A protein surface that mixes carboxylates with exposed aromatic rings asks two things of a binder: it must cover the nonpolar groups, and it must offer partners to the charges it draws out of water. The site on the target studied here, a CdiI immunity protein domain-containing protein from Oceanospirillales, posed this problem across both helices and loops.

Target sequence: MEWFERLADKYNLFACEQDMGITNANGDRLDEYIDIFLNHQAEDKWEWEELADLVFESANEIMLDGELSIEQTERIKLIVLEHKDKYPNQFKYWINFSNETDYPIKKLVKLGIVK

Starting minibinder, 94 residues: MRNRERIVSAVRAIIRRLAGVREVFRDDPRFVEKLRGLREEASNEGIDADEFAREAREFVEFLEDNSDGFDPFEVKRALKPILVLIAILEKAEQ

Modelled complex:
């Protein structure tokens, strides 16, 4: 069974070999997705990259039409702070995204990296 | 039935993400009518996955045809997950 199929079965996600995190993003499940990221014991590095995308894209969905809670904001900052050096390509993606794109979550990721 | 649950979940995800594109189209009555039509079809007890997927692809085409005032990269990024979900829905019928 492929890694993305295991994640999909375990966490009730759509199985996607590419763009799994972005495709499964859902603001209504953000707290659950944060819990998954914090508690998952990954076997492969790209599992962490997709789970990070799941969290960030879901948070971005909320921020486009509202605000994150204080707790959600602090938990995401903690994720960025603790994992930026382990998965630098993923955090570079969210910071170095096209200059013509203004995603609200980009600001939050930058705050976590600076601190 | 796991396959039916996947169909329902994919349909809901497609509608949710299409509704989130409204920044461009929030006051366009065509957008409102298309989204309402998809929501109404999704409320049917026996969702026709092939028909829903066809209508969802037409909706994506409508969005692409009416996105000239926006950054092409931003449009593609918003629509790509929707197209992936539609493909998942289409494969659920196989």
């Amino acid at each position: 069974m492929e890694w993305f199929e295991r994640l999909a079965d375990k966490y009730n996600l759509f199985a996607c070999e590419q763009d799994m995190g972005i495709t499964n993003a859902n603001g209504d499940r953000l707290d659950e997705y944060i819990d998954i990221f914090l508690n998952h014991q990954a076997e492969d590095k790209w599992e962490w990259e997709e789970l990070a995308d799941l969290v960030f894209e879901s948070a971005n969905e909320i921020m486009l039409d509202g605000e994150l809670s204080i707790e959600q904001t602090e938990r995401i900052k903690l994720i960025v702070l603790e994992h930026k050096d382990k998965y630098p390509n993923q955090f570079k993606y969210w910071i170095n995204f096209s200059n013509e794109t203004d995603y609200p979550i980009k600001k939050l990721v930058k705050l976590g990296i600076v601190k | 039935m796991r396959n039916r649950e996947r169909i329902v979940s994919a349909v809901r995800a497609i509608i949710r993400r299409l509704a989130g594109v409204r920044e461009v189209f929030r006051d366009d009555p065509r957008f409102v009518e298309k989204l309402r039509g998809l929501r109404e079809e999704a409320s049917n007890e026996g969702i026709d996955a092939d028909e829903f997927a066809r209508e969802a692809r037409e909706f994506v085409e409508f969005l692409e045809d009416n996105s000239d005032g926006f950054d092409p990269f931003e449009v593609k990024r918003a629509l790509k997950p929707i197209l992936v979900l539609i493909a998942i829905l289409e494969k659920a019928e196989q």

All structures and binding effects described here were computed, not measured.

The starting design engaged the target mainly through helices 1 and 4. On helix 1, Arg16 and Arg17 formed salt bridges with target Glu61 and Glu57, respectively. On helix 4, Arg77 and Lys80 paired with target Glu57 and Asp19, while Pro81, Val84, Leu85 and Ile88 covered a patch formed by target Phe14, Ile22 and Thr23.

## Mutant 1: F73L

The helix 4 substitution F73L weakened predicted binding to the target. Binder Phe73 had no persistent partner in the starting design, and the mutant could not be placed reliably, so the contacts did not explain the loss.

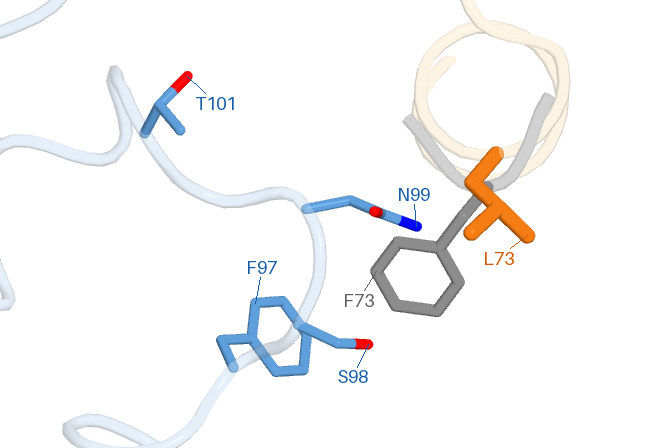
F73L near target Phe97, Ser98, Asn99 and Thr101, with the old side chain in gray, the new one in orange and target residues in blue. These views use one predicted model apiece and draw its polar contacts as dashes; a bond that most other predictions lack is treated as absent in the text.

## Mutant 2: L85M

L85M, also on helix 4, was expected to weaken binding. The leucine had rested against target Phe14 and Thr23, whereas the mutant had no dependable bound arrangement. A branched side chain may fit this patch better than the longer, more flexible methionine.

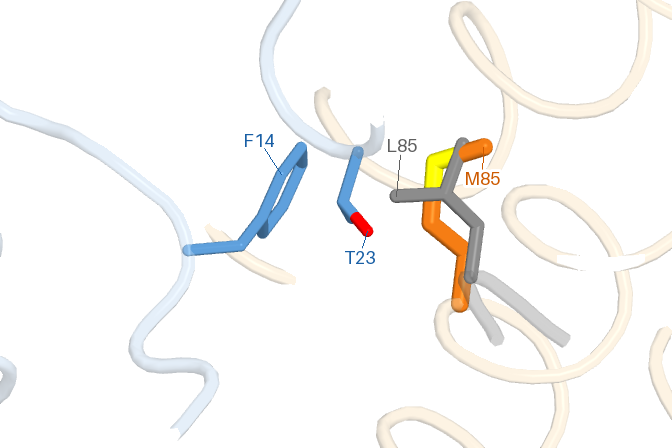
L85M beside target Phe14 and Thr23.

## Mutant 3: R16L, R17Y and V84H

Modeling suggested that, with R16L, R17Y and V84H, the binder lost much of its affinity. The substitutions removed the helix 1 charges that had paired with target Glu61 and Glu57, along with the valine lying against target Thr23. The resulting complex was uncertain, and this mutant alone could not apportion the loss.

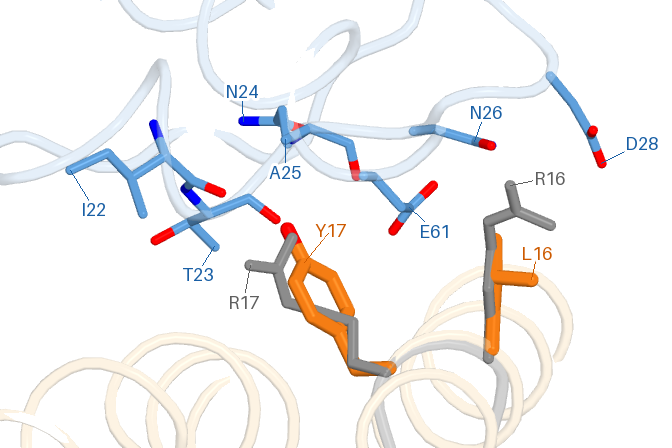
R16L and R17Y superimposed on the earlier design's pose, near target Ile22, Thr23, Asn26 and Glu61.

## Mutant 4: R77L

The R77L mutant was predicted to bind less strongly. From helix 4, Arg77 had paired with target Glu57, hydrogen-bonded to Tyr93 and Tyr103, and leaned on Phe97. No reliable geometry emerged for leucine, which can supply nonpolar surface but none of the polar interactions.

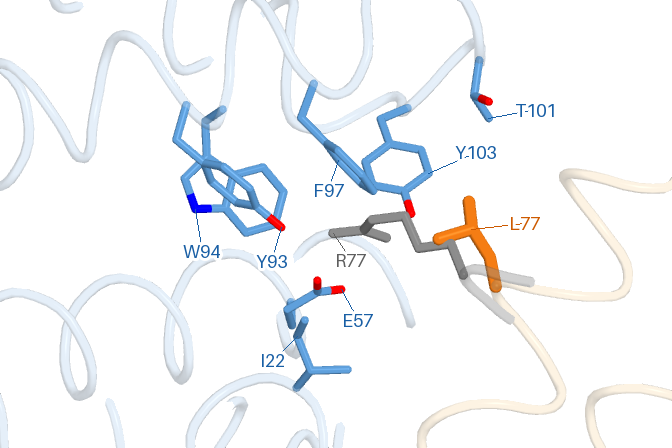
R77L among target Glu57, Tyr93, Trp94, Phe97 and Tyr103.

## Mutant 5: R16L

By the model's reckoning, R16L alone gave a far weaker binder than the best design so far, still the starting sequence. Binder Arg16 had lain against target Asn26 while pairing with Glu61. The mutant's placement was unresolved, but loss of this charge pair was a plausible cause, and the substitution was sufficient for a large penalty without R17Y or V84H.

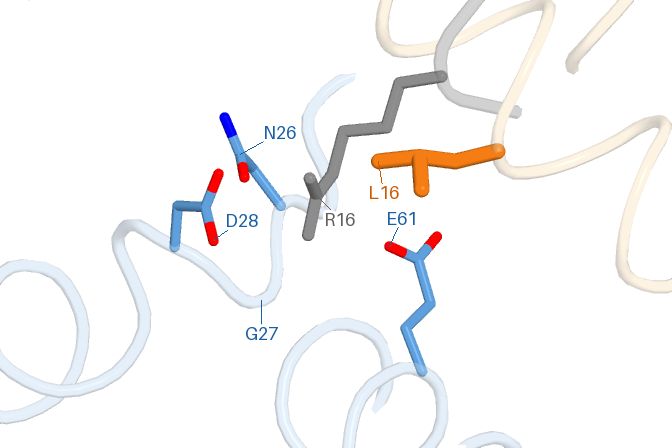
R16L near target Asn26, Gly27, Asp28 and Glu61.

## Mutant 6: R16Y

R16Y weakened computed binding to the target. Tyrosine can donate a hydrogen bond but, like leucine, cannot form a salt bridge with target Glu61, and again no convincing complex was obtained. The two replacements together suggested a preference for positive charge at binder position 16.

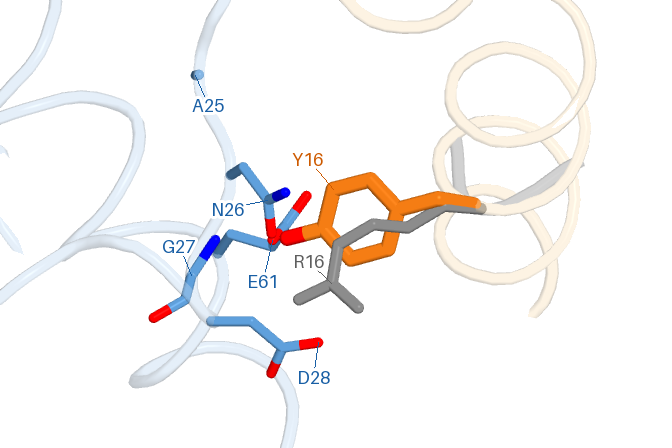
R16Y superimposed on the earlier design's pose, near target Ala25, Asn26, Asp28 and Glu61.

## Mutant 7: A13Q

The expected effect of A13Q, on helix 1, was weaker binding. The alanine had only grazed target Phe14. Glutamine may have been too large or too polar for that space, although the mutant's position was too uncertain to establish either.

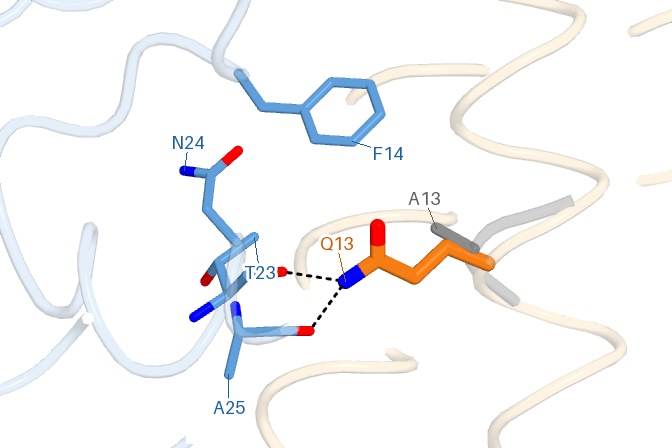
A13Q near target Phe14, Thr23, Asn24 and Ala25.

## Mutant 8: G20K

Modeling suggested that, upon G20K, the binder gained affinity. The glycine on helix 1 had made no lasting contact, whereas lysine lay along target Glu61 and formed a salt bridge with Asp65. A long cationic side chain appeared well matched to this acidic stretch. Elsewhere, binder Arg17 gained a hydrogen bond to the backbone of target Thr23, and binder Glu74 met target Tyr103. G20K was carried forward.

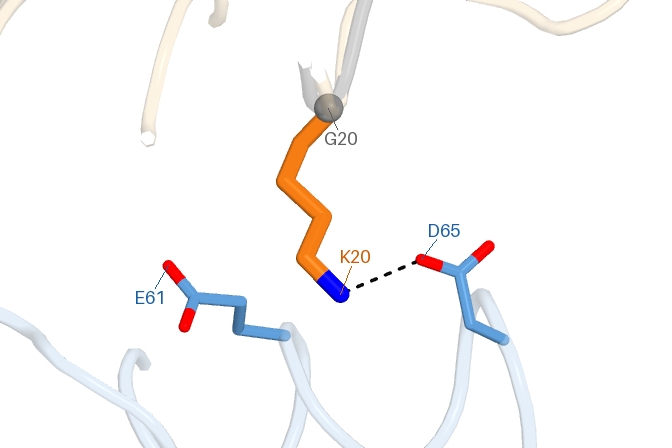
G20K beside target Glu61 and Asp65.

## Mutant 9: E23I

With E23I added to helix 1, the binder was predicted to bind more strongly. Neither side chain touched the target consistently, and binder Glu74 lost its contact with target Tyr103, so direct interactions did not account for the gain. Removing a negative charge may have eased repulsion from the acidic target. E23I was retained alongside G20K.

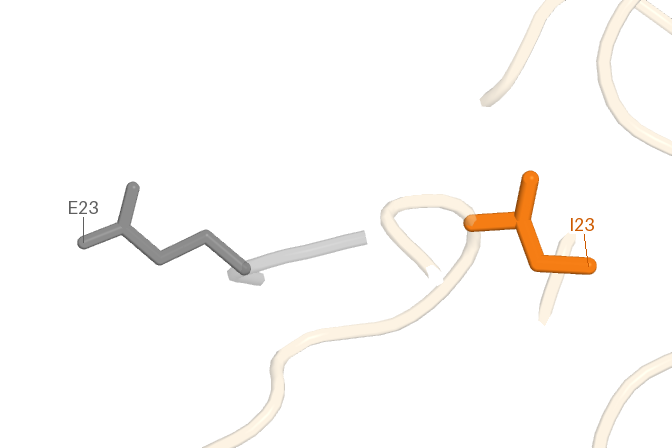
E23I with the old binder superimposed on the new pose and no target residue close enough to be drawn.

## Mutant 10: R17W, F73A and E74D

In the model, the mutant combining R17W, F73A and E74D was a far weaker binder than the best design so far. In that design, binder Arg17 and Glu74 only brushed the target, while Phe73 had settled against target Phe97. The new Trp17 lay against target Ile22 and Glu57, and the new Asp74 hydrogen-bonded to target Ser98 and Thr101, but Ala73 lost the aromatic contact. Added contacts thus did not ensure improvement, and no single substitution could be blamed.

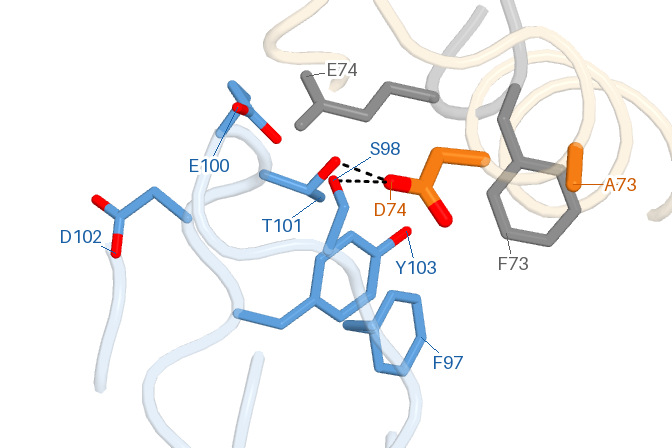
E74D and F73A near target Phe97, Ser98, Glu100, Thr101 and Tyr103.

## Mutant 11: R22Y, R77Y and I88V

Together, R22Y, R77Y and I88V greatly weakened predicted binding. Binder Arg22 had engaged target Asp65 and the backbone of Leu64, and tyrosine kept neither interaction. Binder Tyr77 met target Tyr93 and Phe97 but offered Glu57 only a hydrogen bond, while binder Val88 preserved contact with target Phe14. The lost salt bridges at positions 22 and 77 were a likely, though unisolated, cause.

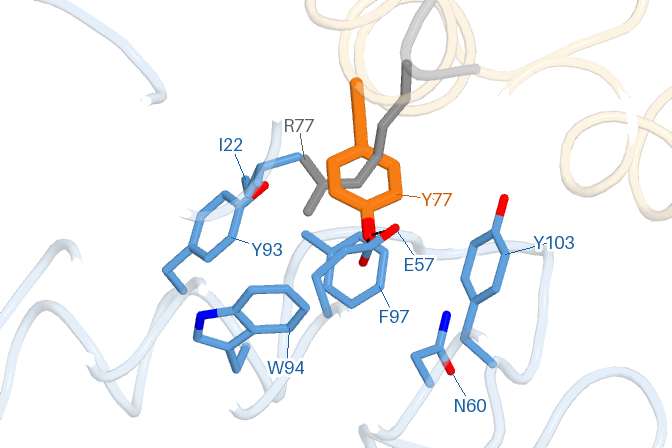
R77Y among target Glu57, Tyr93, Trp94 and Phe97.

## Mutant 12: V24L

V24L, on helix 1, was expected to weaken binding. Neither residue held a contact with the target, but the interface shifted: binder Glu74 gained interactions with target Ser98 and Tyr103, and binder Arg77 with target Tyr93, while binder Ala13 lost its packing against target Phe14. These mixed changes gave no clear explanation.

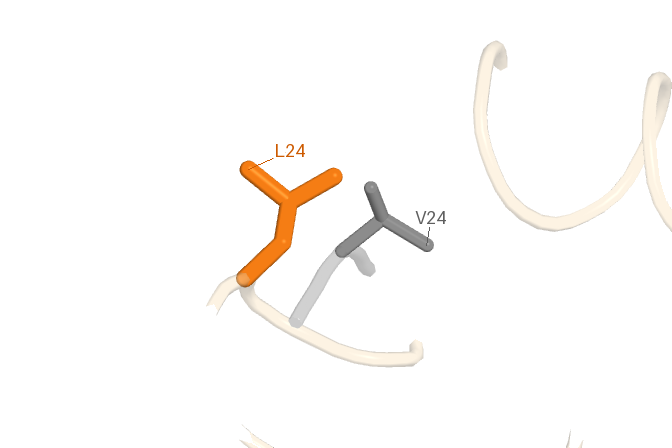
V24L, with no target residue near enough to be shown.

## Mutant 13: R17H, V21A and V24L

Modeling suggested that, upon R17H, V21A and V24L, the binder gained affinity. Where Arg17 had skimmed the surface, His17 hydrogen-bonded to the backbone of target Ile22 and Thr23 and nestled against Thr23. Binder position 21 remained without a stable partner, and Leu24 lightly touched target Thr101 and Tyr103. Binder Lys20 also gained a salt bridge with target Glu61 and contact with Leu64.

Smaller side chains at positions 17 and 21 may have let helix 1 seat more favorably. Because V24L alone had been unfavorable, the gain presumably depended on one or both of its companions. All three were carried forward.

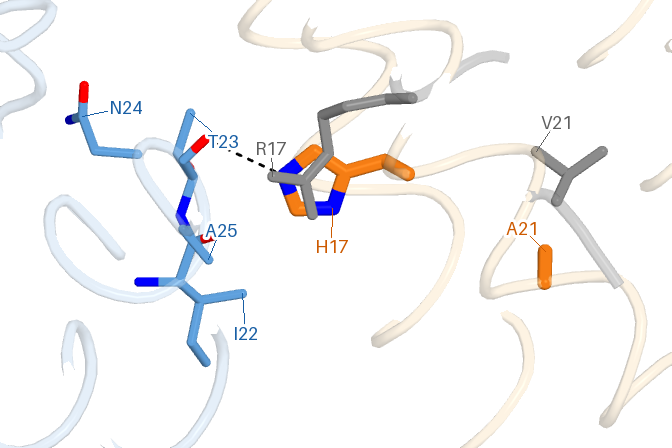
R17H and V21A near target Ile22, Thr23, Asn24 and Ala25.

## Mutant 14: F73M, E74K and R77M

The mutant carrying F73M, E74K and R77M was predicted to bind far less strongly. Binder Met73 lost the contact with target Phe97, and binder Met77 merely grazed target Tyr93 and Phe97, without the bridge to Glu57. Binder Glu74 had hydrogen-bonded along the target backbone from Asn99 to Thr101, whereas lysine held only Glu100. Relief of the repulsion from target Glu100 apparently did not offset these combined losses.

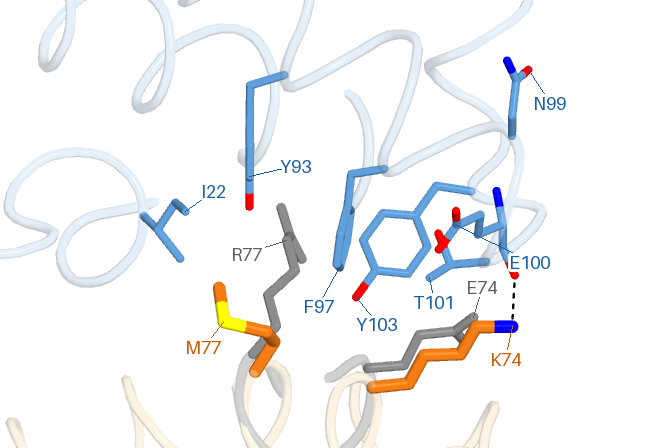
E74K and R77M near target Tyr93, Phe97, Asn99, Glu100 and Thr101.

## Mutant 15: R6Y, E74Y and P81Y

By the model's reckoning, R6Y, E74Y and P81Y gave a far weaker binder than the best design so far. Binder Arg6 had scarcely reached target Phe14, but Glu74 had held the target loop around Glu100, and binder Pro81 had fitted against target Ile22 and Thr23. Bulky rings may have disrupted either of the latter sites, although no trustworthy complex was available to show this.

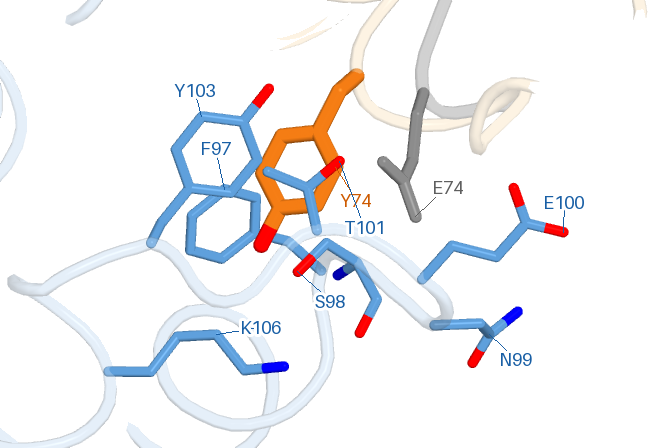
E74Y superimposed on the earlier design's pose, near target Ser98, Asn99, Glu100 and Thr101.

## Mutant 16: S9E

S9E left predicted binding essentially unchanged. The serine on helix 1 had only marginal contact with target Phe14, and glutamate was similarly loose against Asn12 and Phe14, consistent with a peripheral position. Although binder Arg6 gained packing against target Phe14, the substitution was not retained.

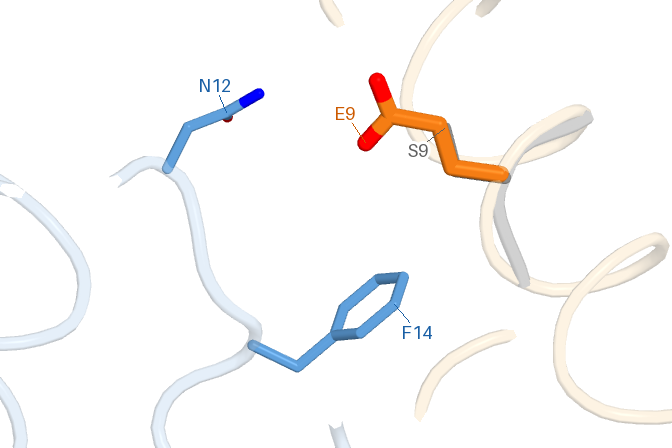
S9E beside target Asn12 and Phe14.

## The resulting design and the target's preferences

The best design overall was mutant 13, which carried R17H, G20K, V21A, E23I and V24L. It was predicted to bind far better than the starting design, with a confidently modeled interface.

Final sequence: MRNRERIVSAVRAIIRHLAKARILFRDDPRFVEKLRGLREEASNEGIDADEFAREAREFVEFLEDNSDGFDPFEVKRALKPILVLIAILEKAEQ

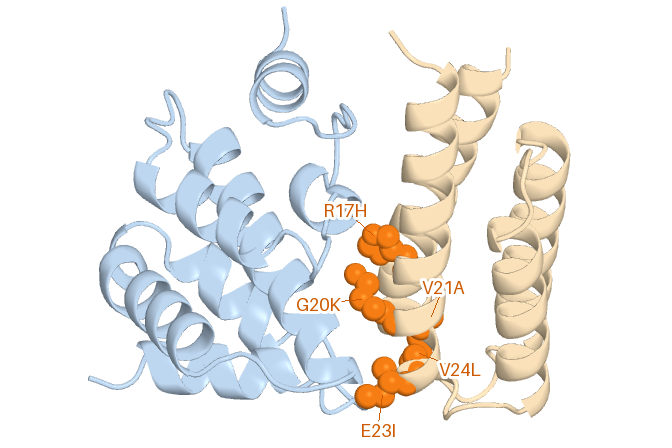
The final complex, with the target in pale blue, the binder in pale orange and side chains that differ from the start as orange spheres.

On binder helix 1, the predictions favored long cationic side chains facing the target's acids: Arg16 against Glu61, and Lys20 against Glu57 and Glu61. They also favored isoleucine over glutamate at position 23, which ultimately lay against target Leu64, Thr101 and Tyr103. Histidine at position 17 supplied hydrogen bonds to the target backbone, although its contribution was never isolated.

On helix 4, the preferred residues were an aromatic Phe73 against target Phe97, a cationic Arg77 between target Glu57 and the neighboring rings, and a branched Leu85 on target Phe14 and Thr23. Binder Glu74, Lys80, Pro81, Val84 and Ile88 completed this face but were not varied individually. The predictions argued against neutral replacements for Arg16 or Arg77, against glutamine in place of the small Ala13, and against exchanging several established contacts at once.